Minibinder design against a Halobacillus DUF5082 domain-containing protein

The binder covers a long, mostly helical face of a DUF5082 domain-containing protein from Halobacillus, where a strip of nonpolar side chains runs between charged edges. The binder itself has 63 residues in three helices. All structures and outcomes here are computed, and none has been measured.

Target sequence: MSLLLSILKQDRYQKERELAELQDCQRELANLQDELIQQQSRVGEPELSPNTWHGARANEFNGSREDMTDAYRDISKTQMNRAQDEVEQKIGQIRQQLGYLGHQIAAERRRMEEEEEGA

Starting binder sequence: MEELVEAARSIVRKLARTAENEEDFRIAEQLGSPLYMFMVFSGVSPEEAERVVDEALKEYPGQ

Computed backbone of the complex, before any changes:
């Protein structure tokens, strides 16, 4: 096996692993979004208050109970949809890289076969 | 609730592990806020929710 062919196959293996992880992540995001949308009725419950939310990530979300309901809808729908779109875009990029690697591997195999036939 | 925490950890970890640059990593960071909020909303302490996200983000190889 040529050194180039070995390098191409290793890179393909790495990209295939990354693709599988991102596809798992995509499924987990979709499942989580569905569950959180189904639980939306709990946002109005009295025990939920801005005082229990603190730290850097909580700073984006302060206010009344109505603000909490609006923020929950924004997070569960708008922000989650955006995140899933971004993950889908990355998956597409990796698929394009895999297509290119497949073409390079086939070309290298053809060169090796032609060299053997010429000998 | 445990399922939510594990889902949040898994999602952020996978995004951080596969990030090739800072823009990719920003996807994982930006998702941290909604996942933190979902965990706290579900009864996880704010300290634990922050820790779950922060620990998962450490899997980014570029930092």
């Amino acid at each position: 096996m040529s050194l180039l062919l070995s390098i191409l196959k290793q890179d393909r293996y790495q990209k295939e692993r990354e693709l599988a992880e991102l596809q798992d992540c995509q499924r987990e995001l979709a499942n989580l979004q569905d569950e959180l949308i189904q639980q939306q009725s709990r946002v109005g419950e009295p025990e939920l208050s801005p005082n229990t939310w603190h730290g850097a990530r909580a700073n984006e979300f302060n206010g009344s109970r109505e603000d909490m309901t609006d923020a929950y809808r924004d997070i569960s729908k708008t922000q989650m949809n955006r995140a899933q779109d971004e993950v889908e875009q990355k998956i597409g990029q990796i698929r394009q890289q895999l297509g290119y690697l497949g073409h390079q591997i086939a070309a290298e195999r053809r060169r090796m076969e032609e060299e053997e036939e010429g000998a | 609730m445990e399922e939510l925490v594990e889902a949040a950890r898994s999602i952020v970890r996978k995004l951080a592990r596969t990030a090739e640059n800072e823009e990719d990593f920003r996807i994982a960071e930006q998702l941290g806020s909604p996942l933190y909020m979902f965990m706290v909303f579900s009864g996880v302490s704010p300290e634990e929710a922050e820790r779950v996200v922060d620990e998962a983000l450490k899997e980014y190889p570029g930092q």

At the start, the binder's first helix lies along the target stretch from Glu18 to Leu32. Its second helix runs from target Lys90 to a hydrophobic patch around target Trp53, Tyr72 and Ile75, and its third reaches target His54 and Arg57. Substitutions always refer to the binder, and each step is compared with the working design, the best so far.

Step 1, Arg26Lys + Met37Ala + Phe38Leu, is disfavored by the calculation. Binder position 26 makes no steady contact either way. Ala37 keeps target Trp53 but loses Phe61 and Ile75, while Leu38 retains only target Leu36 from a footprint that included Tyr72, Ile75 and Met80. Shrinking both neighbors probably leaves the patch underfilled, and the starting design stays.

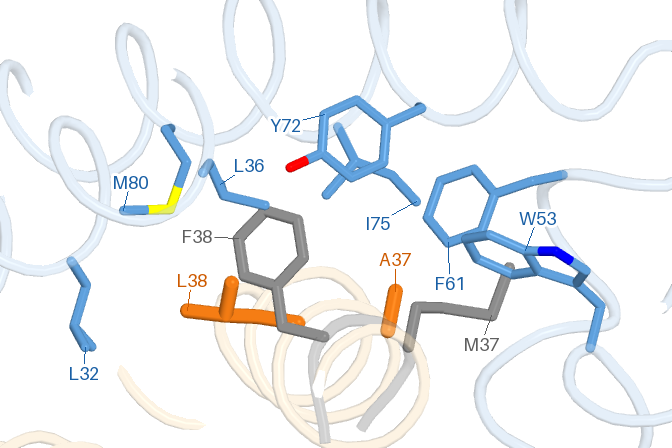
Phe38Leu and Met37Ala near target Leu36, Trp53 and Ile75, with old side chains gray, new ones orange and target residues blue. These views use one predicted model apiece and draw its polar contacts as dashes; the text goes by what most predictions agree on, which may be fewer bonds.

Step 2, Lys14Tyr + Asp54Tyr, is expected to hurt badly. Binder Lys14 formed a salt bridge with target Glu28, and binder Asp54 another with target Arg57. Tyrosine can replace neither charge, which may be why the variant has no reliable placement on the target.

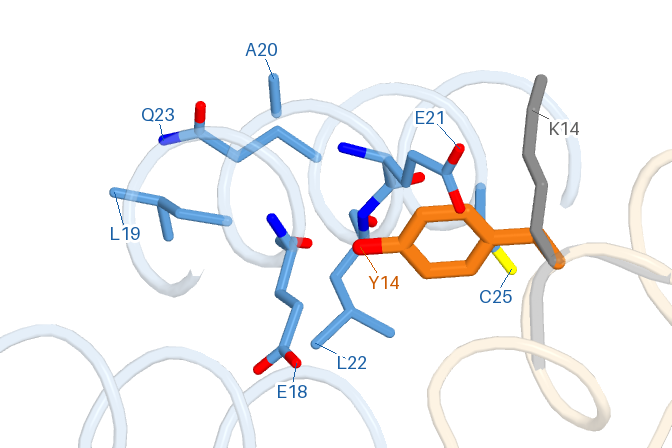
Lys14Tyr, overlaid on the earlier design's pose, near target Glu21 and Cys25.

With step 3, Asp24Glu + Phe41Ser + Glu50Gln, predicted affinity decreases. Binder Glu24 preserves the salt bridge to target Lys90, but Gln50 gives up the one to target Arg57. Ser41 touches only target Leu48, where phenylalanine also reached Val43 and Tyr72, and binder Tyr36 loses its hydrogen bond to the target backbone. Lost nonpolar packing and lost charge pairing are both plausible causes.

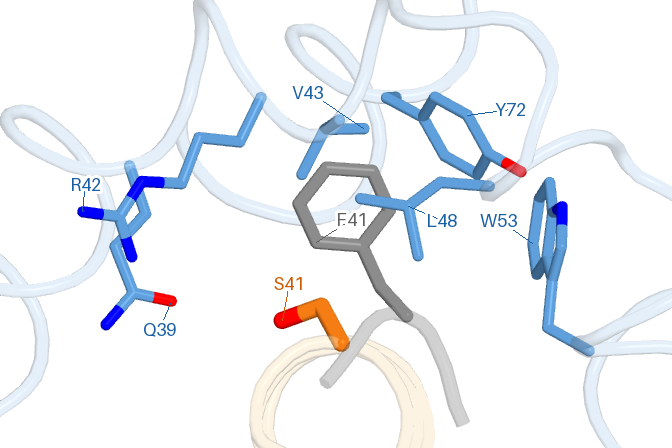
Phe41Ser near target Val43, Leu48 and Tyr72.

Step 4, Met37Ala + Phe38Leu + Phe41Met, outperforms the starting design in silico. Binder Met41 trades target Val43 and Leu48 for Trp53, Phe61 and Ala71, keeping Tyr72. Ala37 only grazes the target, and Leu38 now reaches target Tyr72 and Ile75 as well as Leu36. Flexible Met41 seems to occupy room vacated by Met37, which would explain the contrast with step 1, although that variant also carried Lys26. This becomes the working design.

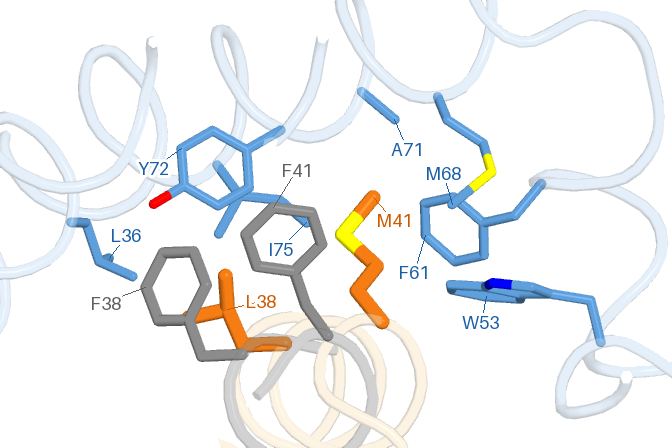
Phe41Met and Phe38Leu among target Leu36, Trp53, Phe61 and Tyr72.

Step 5, Asp24Gly + Met41Tyr + Glu47Asp, is strongly disfavored by the calculation, and its binding mode is uncertain. Glycine removes the binder's salt bridge to target Lys90 and tends to weaken helices, while tyrosine brings a rigid ring and a hydroxyl to the site methionine filled. Binder Glu47 only brushed target His54, so it seems the least likely cause.

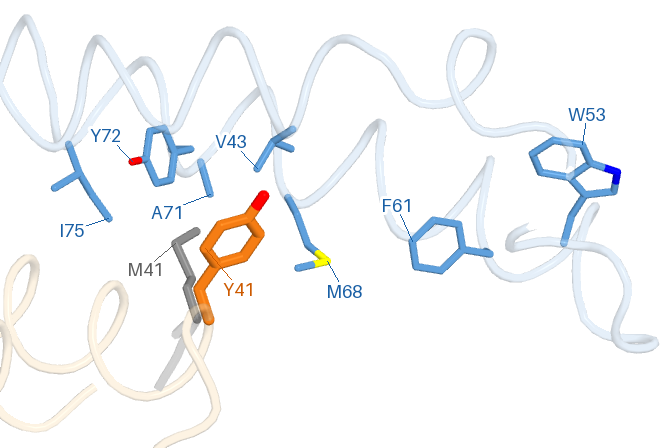
Met41Tyr near target Trp53, Phe61 and Tyr72.

Predicted affinity falls sharply in step 6, Ala19His + Ala37Lys + Val40Met. Binder Ala19 had no steady contact, Ala37 sat lightly against target Trp53 and Ile75, and Val40 leaned on that tryptophan. A lysine charge may be poorly accommodated in these greasy surroundings, but no dependable complex emerges to confirm it.

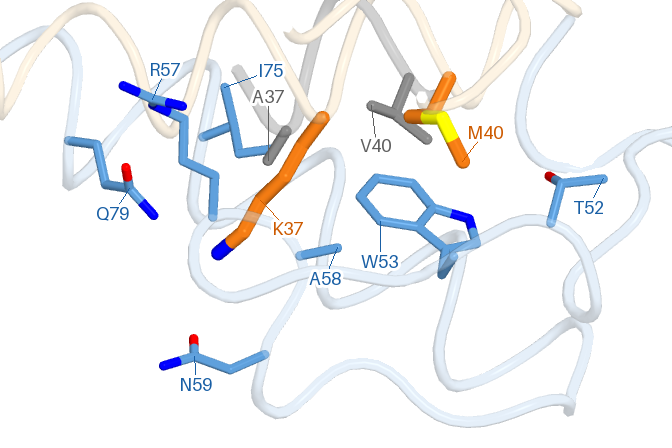
Ala37Lys and Val40Met near target Thr52, Trp53 and Ile75.

Step 7, Ser10Met + Ile11Leu + Leu15Lys, scores far below the working design in the calculation. Binder Ser10 hydrogen-bonded to target Glu28, Ile11 nestled against target Cys25, Glu28 and Leu29, and Leu15 also met that cysteine. The variant, which cannot be docked with confidence, removes the hydroxyl, reshapes one nonpolar side chain and makes the other charged. Any of these could unseat the first helix.

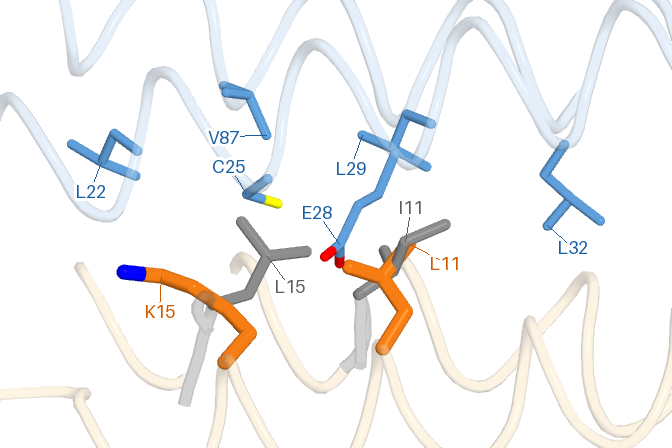
Ile11Leu and Leu15Lys near target Cys25, Glu28 and Leu29.

Step 8, Glu6Arg + Leu31Ala, is expected to help. Binder position 6 has no steady contact before or after, and Ala31 just skims target Ala83, against which leucine had rested. Binder Leu15 gains target Val87 and Ala37 settles against target Ile75, while binder Pro34, Leu38 and Val40 lose some packing. A smaller residue may let the helices reseat, or the added positive charge may suit this acidic target, but the contacts do not settle it. Both substitutions are carried forward.

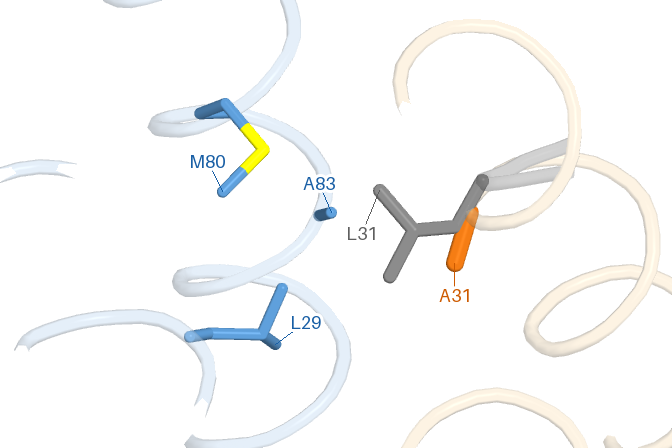
Leu31Ala near target Leu29, Met80 and Ala83.

Step 9, Ile11Leu + Ala31Leu + Leu35Arg, underperforms by a wide margin in silico, with no trustworthy pose. It reverses the recent change at binder position 31, alters Ile11 again and puts a charge where Leu35 lightly met target Leu32. Earlier designs docked with Leu31, so the other substitutions are likelier explanations for so large a loss.

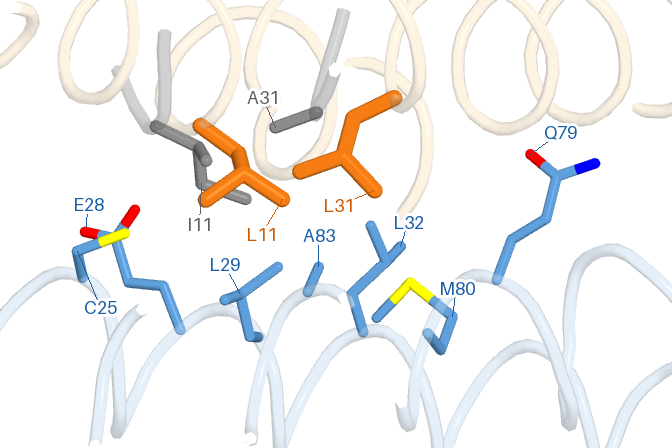
Ile11Leu and Ala31Leu near target Cys25, Leu29 and Ala83.

Step 10, Arg17Ser + Ala31Ile + Ala37Arg, is expected to hurt considerably. Binder Ser17 cannot keep arginine's salt bridge to target Glu21. Ile31 makes fuller contact with target Ala83, but Arg37 loses target Trp53 while retaining Ile75, and binder Leu15 slips off target Val87. The missing charge pair and an arginine beside nonpolar surface could both contribute.

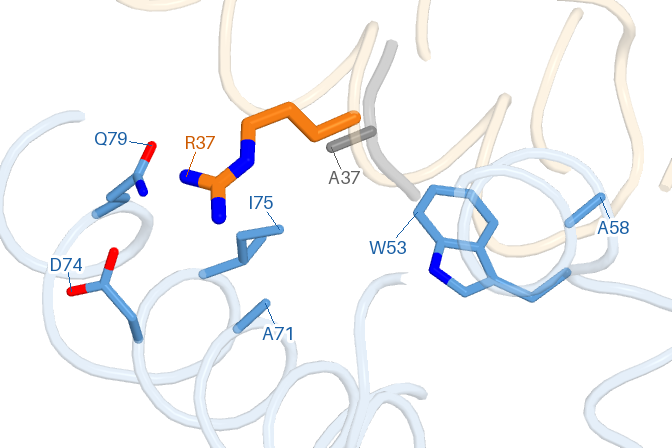
Ala37Arg near target Trp53, Asp74 and Ile75.

The calculation strongly disfavors step 11, Arg17Gln + Thr18Ser + Tyr36His, and leaves its placement unresolved. Glutamine removes the charge that paired with target Glu21. Serine lacks the methyl group of binder Thr18, which fitted among target Glu18, Glu21 and Leu22. Binder Tyr36 was only brushing target Arg57, so suspicion falls mainly on the first helix.

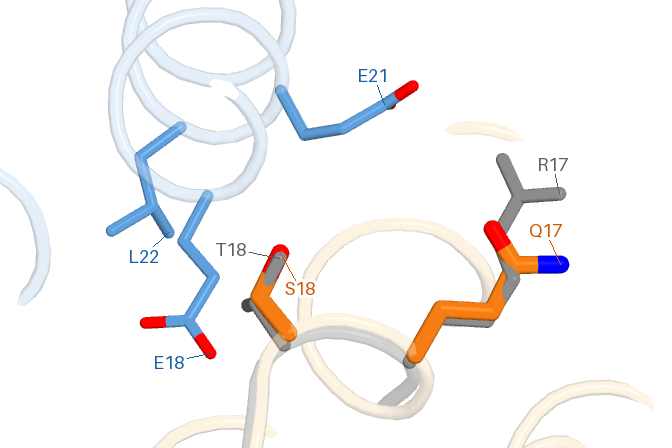
Thr18Ser and Arg17Gln near target Glu18, Glu21 and Leu22.

In step 12, Asp24Ser + Pro34Leu + Tyr36Trp, predicted affinity decreases greatly. Binder Leu34 adds target Ile75 and Met80 to proline's contact with Gln79, and Trp36 spreads over target Trp53, Arg57 and Ala58. However, Ser24 forfeits the salt bridge to target Lys90, and binder Leu15 loses target Val87. The extra nonpolar contact apparently fails to compensate, or itself shifts the binder unfavorably.

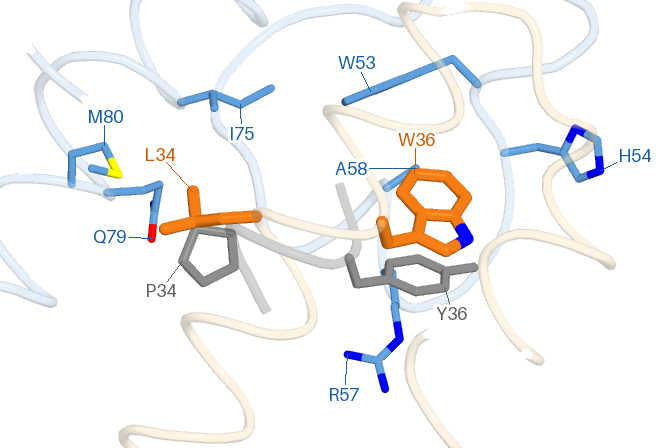
Pro34Leu and Tyr36Trp near target Trp53, Arg57, Ile75 and Met80.

Step 13, Lys14Tyr + Leu35Trp + Met41Ile, is expected to hurt severely, and no convincing complex forms. As in step 2, the binder loses its salt bridge to target Glu28. Tryptophan also adds bulk beside target Leu32, and branched isoleucine may not follow methionine's path among target Leu48, Trp53 and Tyr72.

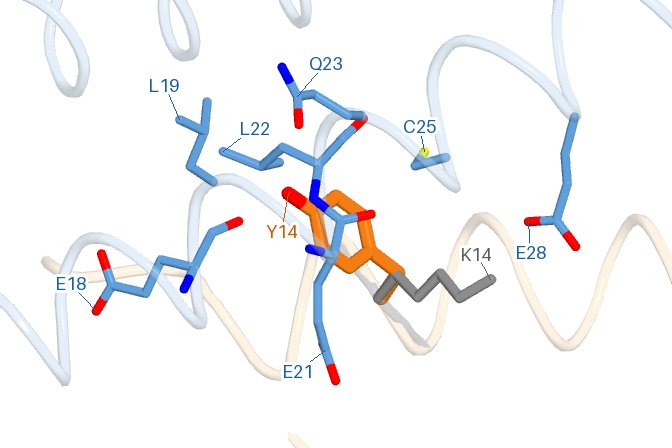
Lys14Tyr, overlaid on the earlier design's pose, near target Cys25 and Glu28.

Step 14, Leu4Asn + Ser10Asn + Asp24Tyr, falls far below the working design in silico. It makes the binder's contact with target Leu32 polar at position 4, changes the hydrogen-bond partner of target Glu28 and removes the acid facing target Lys90. Without a credible pose, these effects cannot be separated.

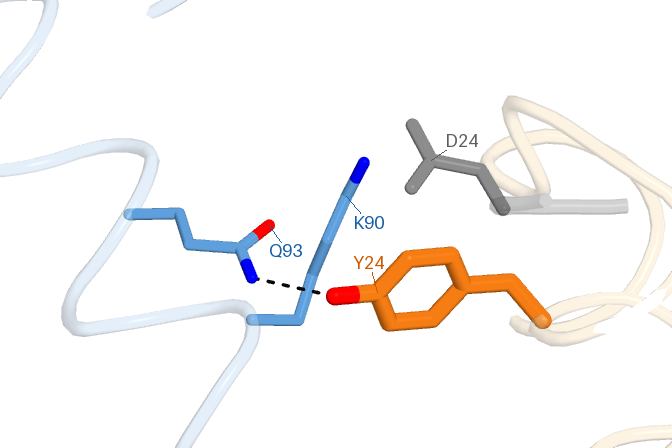
Asp24Tyr near target Lys90 and Gln93.

With step 15, Met1Ser + Pro34Ile + Leu35Met, predicted affinity increases. Binder position 1 has no steady contact in either form. Ile34 keeps target Gln79 and adds Met80, and Met35 rests properly on target Leu32, which leucine only skimmed. Binder Leu15 and Ala37 lose target Val87 and Ile75, respectively. Fuller central packing is a reasonable explanation, and replacing proline may also steady the helix. The similar Leu34 of step 12 may have been masked by its companions. All three substitutions join the working design.

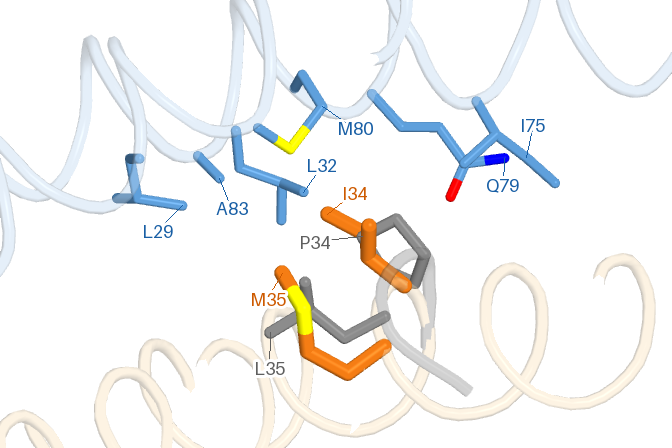
Pro34Ile and Leu35Met near target Leu32, Gln79 and Met80.

Step 16, Thr18Arg + Met41Ile, underperforms heavily in silico and yields no secure pose. Arginine might seem suited to target Glu18 and Glu21, but it is much longer than the threonine that sat between them and target Leu22. Isoleucine again replaces binder Met41, now lying against target Met68 and Tyr72. Either change in shape could be responsible.

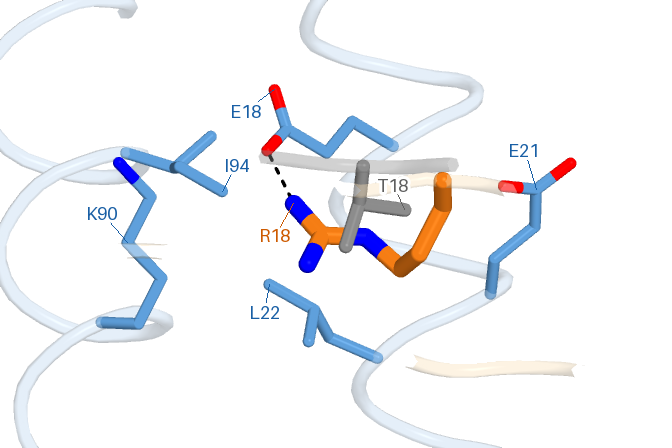
Thr18Arg near target Glu18, Glu21 and Leu22.

Step 17, Glu3His + Glu20His + Ser42Asn, leaves predicted affinity about the same. Binder His3 gains a hydrogen bond to target Glu35, and Asn42 lightly touches target Gln39 and Tyr72. His20 replaces an unfavorable like-charge approach to target Glu18 with a hydrogen bond, but gives up the salt bridge to target Lys15. These peripheral changes may cancel out, and the working design stands.

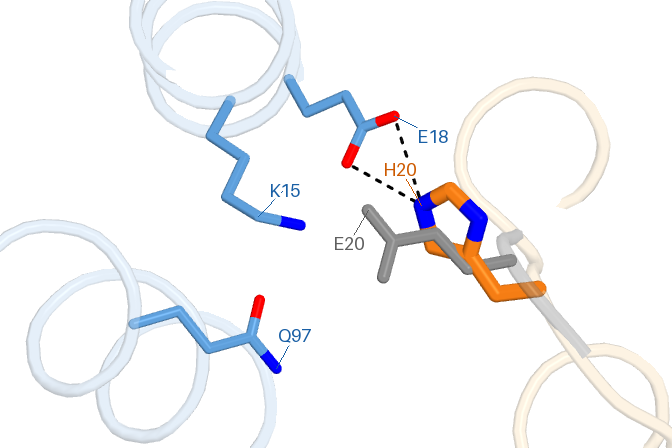
Glu20His near target Lys15, Glu18 and Gln97.

Step 18, Ile11Val + Thr18Glu, is strongly disfavored by the calculation, with the binder's position left in doubt. Valine shortens the side chain that filled the space by target Cys25 and Leu29. The binder's new glutamate would face target Glu18 and Glu21, where repulsion is likely.

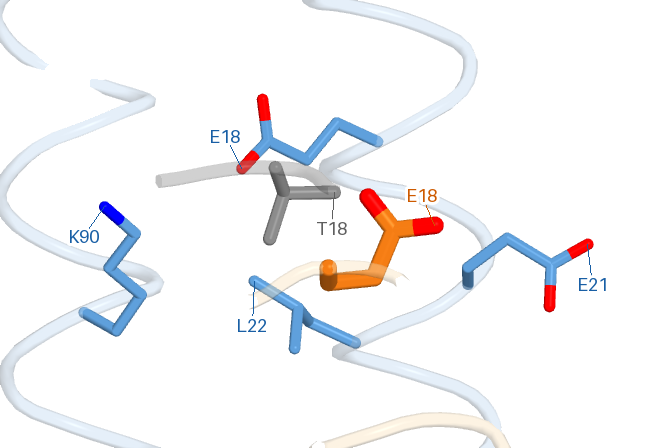
Thr18Glu near target Glu18, Glu21 and Leu22.

The best design overall is that of step 15, carrying Met1Ser + Glu6Arg + Leu31Ala + Pro34Ile + Leu35Met + Met37Ala + Phe38Leu + Phe41Met. It far outperforms the start in silico, and its interface is predicted with confidence.

Final binder sequence: SEELVRAARSIVRKLARTAENEEDFRIAEQAGSIMYALMVMSGVSPEEAERVVDEALKEYPGQ

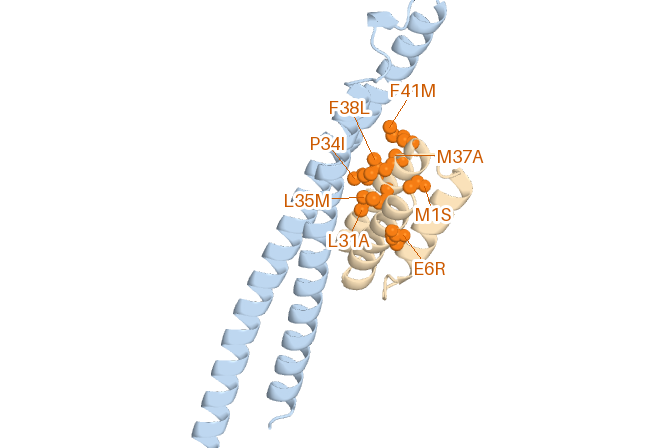
The final complex, with the target pale blue, the binder pale orange and side chains that differ from the start as orange spheres.

The predictions favor a first helix that keeps its original contacts: binder Leu4 on target Leu32, Ile11 and Leu15 around target Cys25, and compact Thr18 beside target Leu22. The target's charged edges appear to want complementary partners, with binder Ser10 and Lys14 at target Glu28, binder Arg17 at target Glu21 and an acid at binder position 24 facing target Lys90.

Along the second helix, the predictions favor nonpolar side chains of moderate size: binder Ile34 at target Met80, Met35 at target Leu32, Leu38 at target Leu36 and Ile75, and flexible Met41 at target Met68 and Tyr72. Alanine serves at binder positions 31 and 37, the latter alongside Met41. The changes to avoid are charges at binder positions 15, 35 and 37, replacement of Ile11 or Thr18, serine, tyrosine or isoleucine at 41, and loss of the salt bridges to target Glu21, Glu28 and Lys90. Since every substitution was tested alongside others, these preferences are inferences from combinations.